Client: My target is a bacterial protein containing a type I restriction-modification DNA specificity domain. The site is mostly helical, with a hydrophobic stretch bordered by charged side chains.

The target sequence: MPENYHRRDTSAWEQRKLGELFSYGGSGGTPSSSNDSFYGGKIPFLGISDVKGRDISHTAKHITENGLAASAAWVVPSGAVCLAMYASVGKVGIIRQNTATSQAFFNMVFDNDGTRDFVYSRLERAELTTEWESLISTGTQRNLNANKVRDFMLAVPAETEQRLIGSLFARLDSLITLHQRK

The starting 64-residue minibinder: MKKKKKKKEAIKILRKIREIVLEIFFGDPPEEIKNQSDDERIKIAAEIAENADKIVEKFEKKNK

The predicted pose of the binder on its target:
């Protein structure tokens, strides 16, 4: 191997925008709450209170096909990372079924689970350390928006390391889930 | 009543372990880890993750 290819320490992670790491992203939408026919039905509808940890397998609310069609809501595929932009800024989880979300969420769809799991863990730390709140505290608007989420800078290793690191956290979260169910 | 209290403590310990592993990769790691390469940090974190159940079991026995 050429020595020049390894002059950078492989432990030196590359700074990347979060928007470069997912394949598709967008805000959710909320069907009009005054129209009861938009609620109920079969489409899980994510609210802030449903985010109780890494994996989101249940929602208290559902919406109908009519609610979906009459709003900016879209069905976010299972495995996506959903990040709260307001109401509970920085709250983050991974949906484990196809789920519509309110407009409070920015939803990120990844091409591979390794990058997804790595990004989730980095965003979980941002939530735990109130990093988002520090980043927005100097502005006149105390919320995140899609552009601020896409522009979030994070240090990223090679994809192999992303997968290894992400799997360690997934294992720890599985242990927590198992103890919660005992 | 004691089972519910042990369950809450086990979950707290696991979350603290998770926070330590988060700091290894994303934050201000312990002094003995700060200069370790990515490969070394991954090995340390993997050992912690693989032994997380044992750590919790030892703590639960200690608090009888």
């Amino acid at each position: 191997m050429p020595e020049n290819y390894h002059r950078r320490d492989t432990s030196a992670w590359e700074q990347r925008k979060l928007g470069e790491l997912f394949s598709y992203g967008g805000s959710g939408g909320t069907p009009s709450s005054s129209n009861d026919s938009f609620y109920g039905g079969k489409i899980p509808f994510l609210g802030i209170s449903d985010v109780k940890g890494r994996d989101i397998s249940h929602t208290a609310k559902h919406i109908t096909e009519n609610g979906l069609a009459a709003s900016a809501a879209w069905v976010v595929p299972s495995g996506a990372v959903c990040l709260a932009m307001y109401a509970s800024v920085g709250k983050v989880g991974i949906i484990r079924q196809n789920t519509a979300t309110s407009q409070a969420f920015f939803n990120m769809v990844f091409d591979n689970d390794g990058t997804r799991d790595f990004v989730y863990s980095r965003l979980e730390r941002a939530e735990l350390t109130t990093e988002w709140e520090s980043l927005i505290s100097t502005g006149t608007q105390r919320n995140l928006n899609a552009n601020k989420v896409r522009d979030f800078m994070l240090a990223v290793p090679a994809e192999t390391e992303q997968r290894l690191i992400g799997s360690l956290f997934a294992r720890l979260d599985s242990l927590i889930t198992l103890h919660q169910r005992k | 009543m004691k089972k519910k209290k042990k369950k809450k403590e086990a979950i707290k310990i696991l979350r603290k372990i998770r926070e330590i592993v988060l700091e290894i990769f994303f934050g201000d790691p312990p002094e003995e880890i700060k200069n370790q390469s990515d490969d070394e940090r991954i090995k340390i974190a993997a050992e912690i993750a693989e032994n997380a159940d044992k750590i919790v079991e030892k703590f639960e026995k200690k608090n009888k």

How do they meet?

Consultant: All structures and outcomes here are computed, not measured. The binder's first helix runs along target Phe169, Leu172 and Ile176, with binder Phe25 and Phe26 beside target Trp13. Its third helix meets target Leu164, Ile165 and Leu175. Each round of binder substitutions is compared with the working design, the strongest predicted up to then.

Client: Is the alanine 45 to isoleucine variant a stronger binder?

Consultant: No, it's predicted to be weaker. Ile45, in the third helix, rests against target Leu168, which alanine only grazes. But binder Phe25 loses Leu168 and Ala49 loses target Leu172, so the bulk may displace its neighbors.

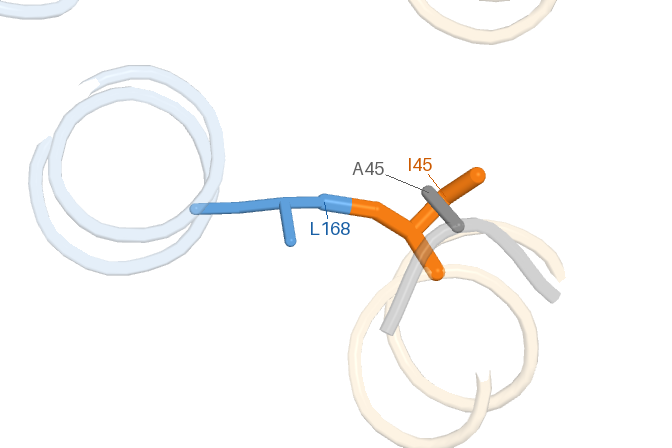
Alanine 45 to isoleucine beside target Leu168, with the old side chain gray, the new orange and target residues blue. Throughout, dashed lines are the polar contacts of just the one model drawn; the discussion ignores those that don't recur across predictions.

Client: Do arginine 15 to asparagine, phenylalanine 25 to tyrosine and phenylalanine 26 to tryptophan strengthen or weaken the complex?

Consultant: They weaken the modelled complex greatly. Tyr25 keeps target Ile165 but loses Trp13, Leu168 and Phe169, and Trp26 also loses Trp13. A hydroxyl may suit that greasy patch poorly, though no substitution is isolated here.

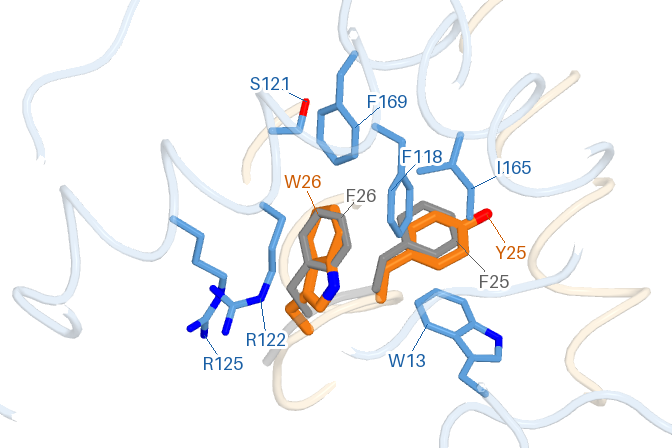
Phenylalanine 25 to tyrosine and phenylalanine 26 to tryptophan near target Trp13, Ile165 and Phe169.

Client: Are alanine 10 to glutamine, arginine 15 to tyrosine and arginine 18 to isoleucine harmful or helpful?

Consultant: Harmful, the predictions say. Gln10 and Tyr15 settle against target His179 and Ile176, but uncharged Ile18 gives up the salt bridges to target Glu124 and Asp173, probably the greater cost.

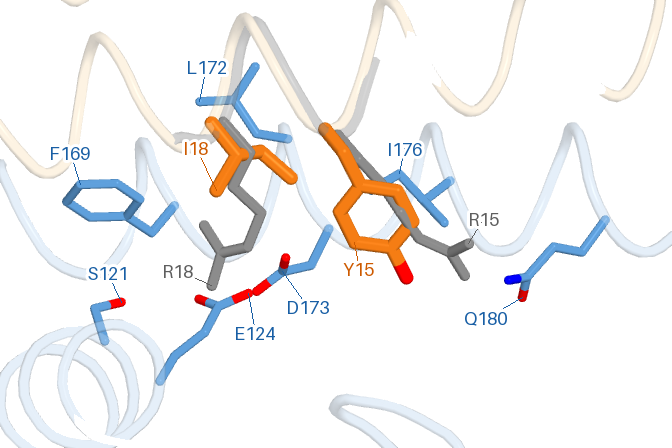
Arginine 18 to isoleucine and arginine 15 to tyrosine near target Glu124, Asp173 and Ile176.

Client: Would leucine 22 to phenylalanine, phenylalanine 26 to histidine and aspartate 53 to leucine make a stronger or weaker candidate?

Consultant: Much weaker, it seems, with no reliable placement predicted. Histidine is smaller and more polar than the ring it replaces beside target Phe118 and Phe169, which may matter, but the other substitutions could contribute.

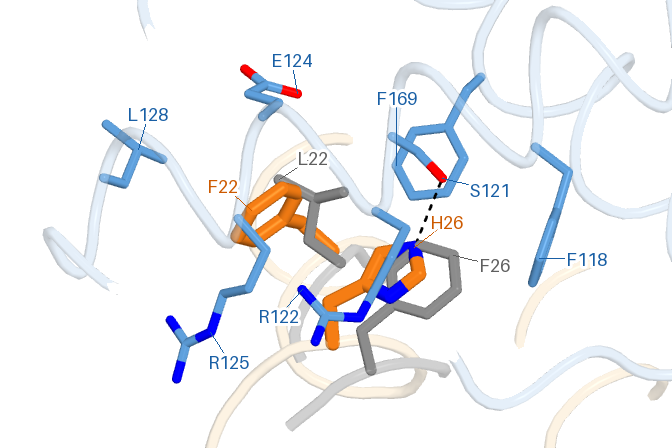
Phenylalanine 26 to histidine and leucine 22 to phenylalanine near target Phe118, Arg125 and Phe169.

Client: What's the verdict on phenylalanine 26 to tryptophan alone?

Consultant: Favorable: stronger predicted binding, so this becomes the working design. Trp26 keeps the same target neighbors, including Phe118, Arg122 and Phe169, and the backbone hydrogen bond to Arg125. Its larger ring plausibly fills that pocket better. The earlier setback therefore seems to involve Asn15 or Tyr25.

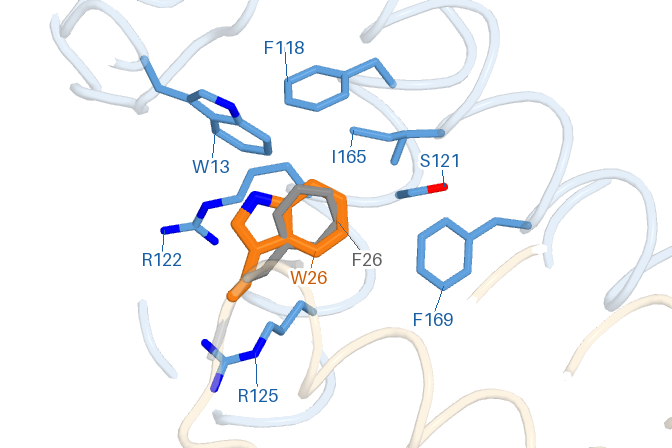
Phenylalanine 26 to tryptophan among target Phe118, Arg122, Arg125 and Phe169.

Client: Do lysine 7 to arginine and leucine 22 to glutamine make the association less stable?

Consultant: No, it's predicted to become more stable, and both carry forward. Gln22 retains target Phe169, reaches Arg125 and hydrogen-bonds to Glu124, which leucine cannot do. Arg7 keeps lysine's bond to the target Lys182 backbone. The amide may suit this charged rim, but the pair shares the credit.

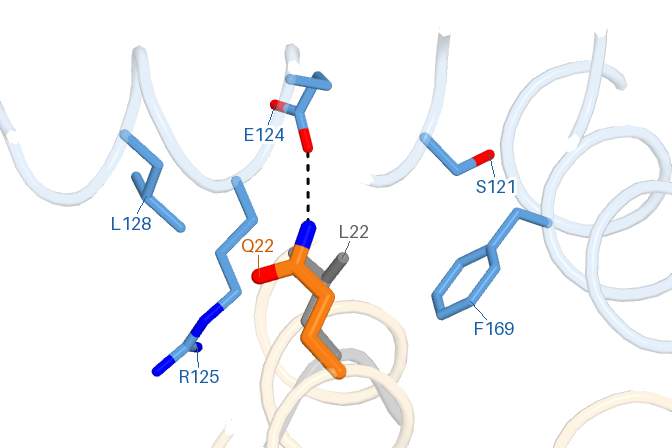
Leucine 22 to glutamine near target Glu124, Arg125 and Phe169.

Client: Do arginine 15 to leucine, tryptophan 26 to valine and glutamate 60 to tyrosine give a stronger binder?

Consultant: No, far weaker in prediction, with no dependable bound arrangement. Arg15 and Glu60 only brush the target, so I suspect valine is too small for tryptophan's pocket.

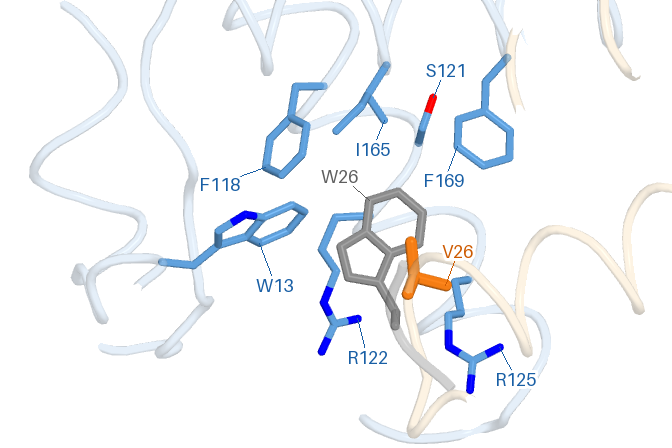
Tryptophan 26 to valine, overlaid on the earlier design's pose, near target Phe118, Arg125 and Phe169.

Client: Does glycine 27 to glutamate strengthen or weaken the complex?

Consultant: It weakens the computed complex sharply, despite a new salt bridge to target Arg125. The contacts don't explain this. The loop after the first helix may need a backbone shape that glycine adopts more easily.

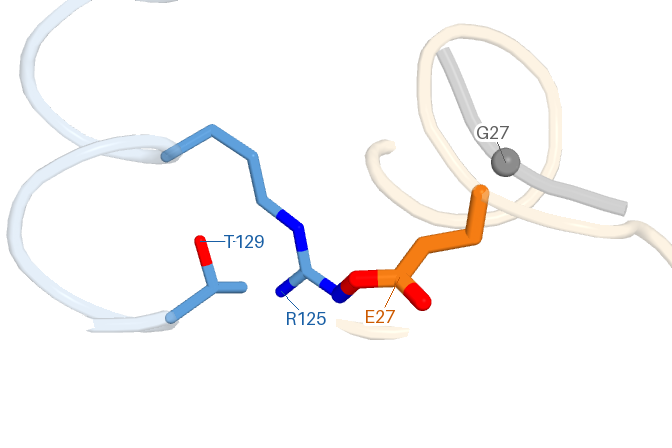
Glycine 27 to glutamate near target Arg125 and Thr129.

Client: Are arginine 15 to lysine and tryptophan 26 to phenylalanine harmful or helpful?

Consultant: Harmful, by prediction. Lys15 meets target Ile176, but position 26 trades target Ile165 for Trp13 and loses its backbone bond to Arg125. Binder Gln22 also releases target Glu124. That fits a preference for the larger ring.

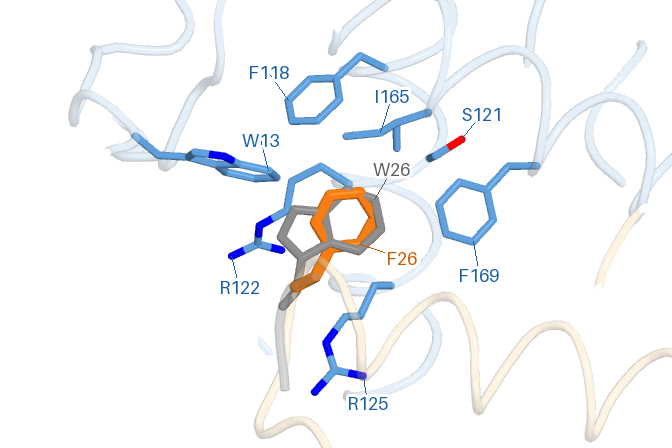
Tryptophan 26 to phenylalanine near target Trp13, Arg125 and Ile165.

Client: Would isoleucine 33 to tyrosine make a stronger or weaker candidate?

Consultant: Weaker, the modelling suggests. Neither side chain in this second-helix position holds onto the target, so contacts offer no explanation. The binder's own fold may be affected.

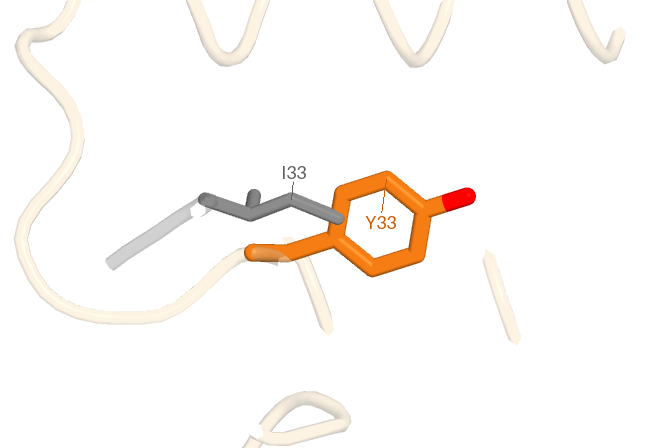
Isoleucine 33 to tyrosine, with no target residue close enough to draw.

Client: What's the verdict on alanine 10 to leucine, isoleucine 17 to valine and arginine 18 to lysine?

Consultant: Favorable: stronger predicted binding, and all three join the working design. Lys18 preserves the salt bridges to target Glu124 and Asp173, Leu10 offers target His179 a larger surface, and Val17 still skims target Leu172. Binder Asp53 gains a bridge to target Arg171, while Arg7 and Gln22 lose their hydrogen bonds. No single substitution can be credited.

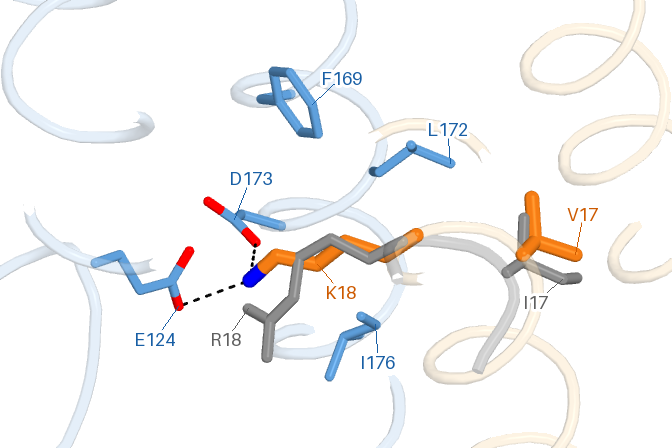
Arginine 18 to lysine and isoleucine 17 to valine near target Glu124, Leu172 and Asp173.

Client: Do aspartate 28 to glutamate and alanine 45 to isoleucine make the association less stable?

Consultant: Yes, much less stable in the model. Neither new side chain engages the target consistently, while binder Val21, Phe25 and Asp38 lose links to target Leu172, Phe169 and Trp13, respectively. The binder appears to shift.

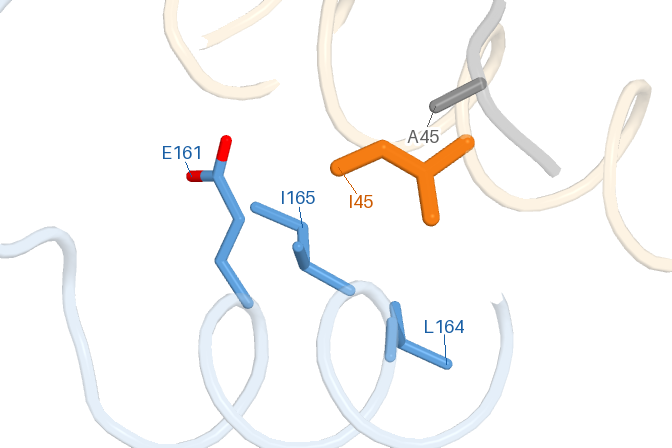
Alanine 45 to isoleucine near target Glu161, Leu164 and Ile165, with the old binder overlaid on the new pose.

Client: Do phenylalanine 25 to isoleucine and alanine 52 to leucine give a stronger binder?

Consultant: No, a far weaker one is expected. Ile25 loses target Trp13, and Leu52 merely grazes target Leu172. Binder Trp26 loses its backbone bond too. A flat ring may be needed to span the patch at position 25.

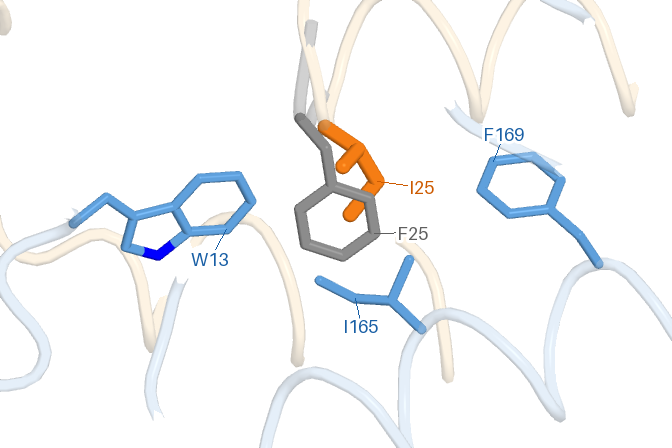
Phenylalanine 25 to isoleucine near target Trp13, Ile165 and Phe169.

Client: Do lysine 16 to glutamine, alanine 45 to isoleucine and glutamate 57 to alanine strengthen or weaken the complex?

Consultant: They weaken the predicted complex considerably. Positions 16 and 57 stay off the interface. Ile45 reaches target Leu164, Ile165 and Leu168, but binder Val21, Phe25 and Asp38 suffer the same losses as in the previous Ile45 design.

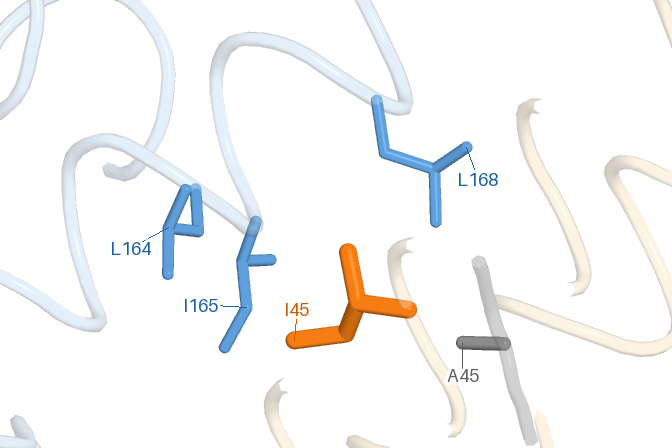
Alanine 45 to isoleucine near target Leu164, Ile165 and Leu168.

Client: Are arginine 15 to lysine, valine 21 to alanine and isoleucine 44 to valine harmful or helpful?

Consultant: Harmful, as modelled. Lys15 gains target Ile176 and Val44 makes no lasting contact. Ala21 no longer reaches target Leu172, possibly leaving a gap, and binder Arg41 replaces Asp38 against target Trp13.

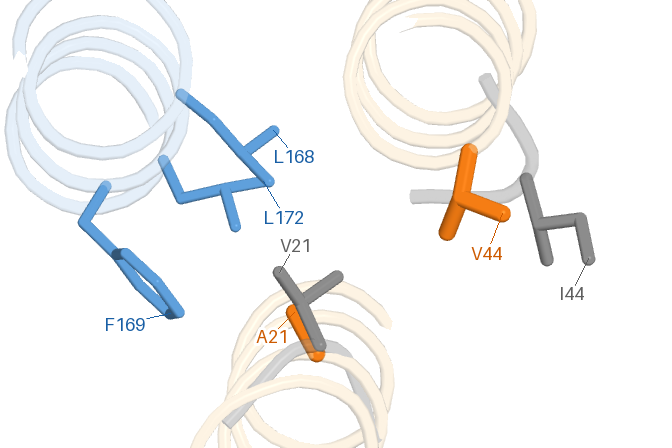
Valine 21 to alanine and isoleucine 44 to valine, with target Leu168, Phe169 and Leu172.

Client: Would arginine 7 to threonine and glutamate 60 to lysine make a stronger or weaker candidate?

Consultant: Weaker, going by the predictions. Short Thr7 hardly reaches target Lys182. Lys60 forfeits glutamate's hydrogen bond to target His179 and brings positive charge near Lys182, which is likely repulsive.

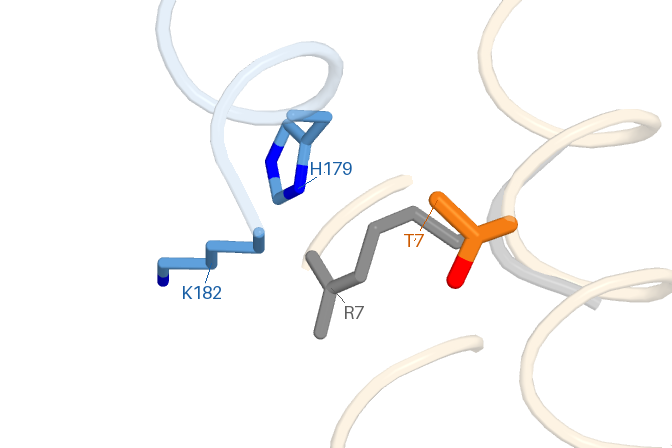
Arginine 7 to threonine near target His179 and Lys182.

Client: What's the verdict on isoleucine 33 to tyrosine, alanine 45 to isoleucine and phenylalanine 59 to tyrosine?

Consultant: Unfavorable: much weaker predicted binding. Tyr59 gains target His179 and Ile45 meets target Leu164, Ile165 and Leu168, yet binder Val21 loses target Leu172 and Asp38 leaves target Trp13. Tyr33 and Ile45 each fare poorly alone, so both may contribute.

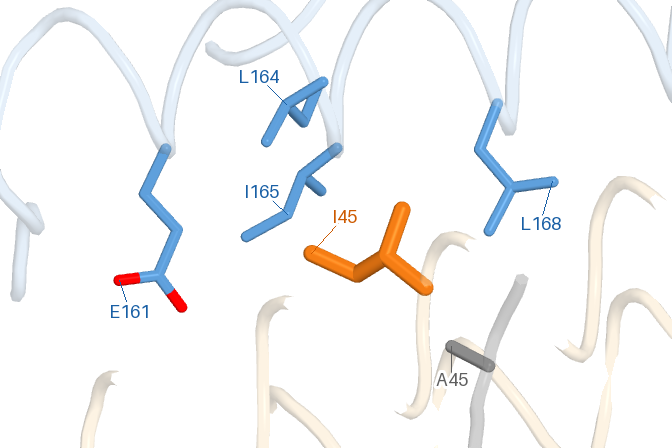
Alanine 45 to isoleucine near target Glu161, Leu164, Ile165 and Leu168.

Client: Does asparagine 35 to serine make the association less stable?

Consultant: No, predicted stability is about the same, and the working design keeps Asn35. Neither side chain makes lasting target contact. Binder Arg15 gains target Ile176 while Trp26 loses its backbone bond.

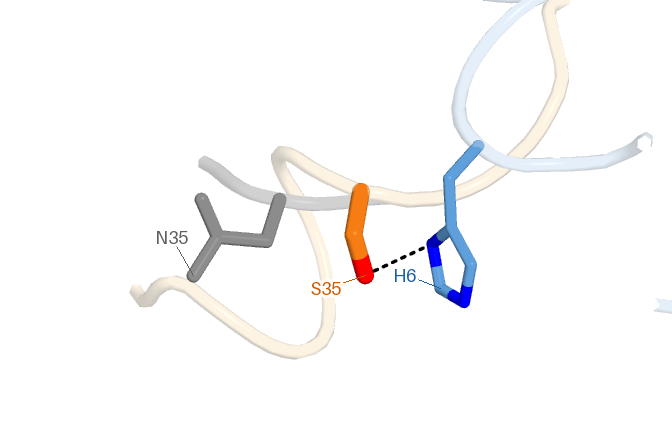
Asparagine 35 to serine near target His6.

Client: Which design comes out best?

Consultant: The one carrying Arg7, Leu10, Val17, Lys18, Gln22 and Trp26. It is predicted to bind far better than the start, with a confidently modelled interface.

Its sequence: MKKKKKRKELIKILRKVKEIVQEIFWGDPPEEIKNQSDDERIKIAAEIAENADKIVEKFEKKNK

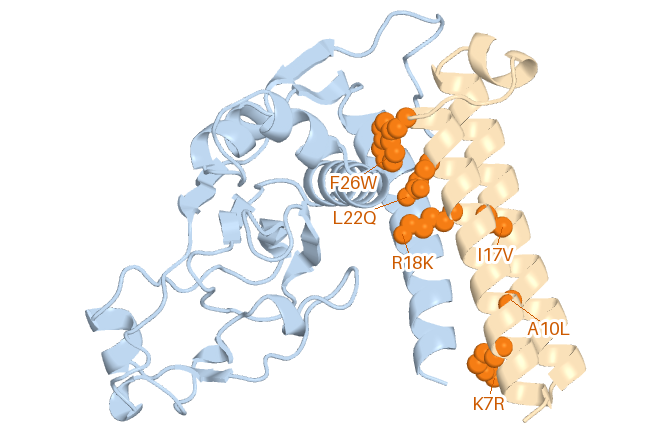
The final complex, target pale blue and binder pale orange, with side chains that differ from the start as orange spheres.

Client: What does this target want from a binder?

Consultant: The predictions favor a hydrophobic first-helix face: tryptophan at 26 between target Phe118, Arg125 and Phe169, phenylalanine at 25 against target Trp13, valine at 21 over target Leu172, and Leu10, Ile11 and Leu14 toward target Leu175 through Gln180. From the third helix, Ile42 covers target Leu164 and Ile165.

Around that, they favor complementary polar groups: a positive residue at 18 for target Glu124 and Asp173, Glu23 for target Arg125, Asp53 for target Arg171 and Glu60 for target His179, with a long basic side chain at 7 and glutamine at 22. Several of these preferences rest on combined substitutions, or on contacts alone.

They argue against shrinking binder positions 21 or 26, replacing Phe25, or putting glutamate at 27, tyrosine at 33 or isoleucine at 45. A new contact seems worth little when it unsettles the existing ones.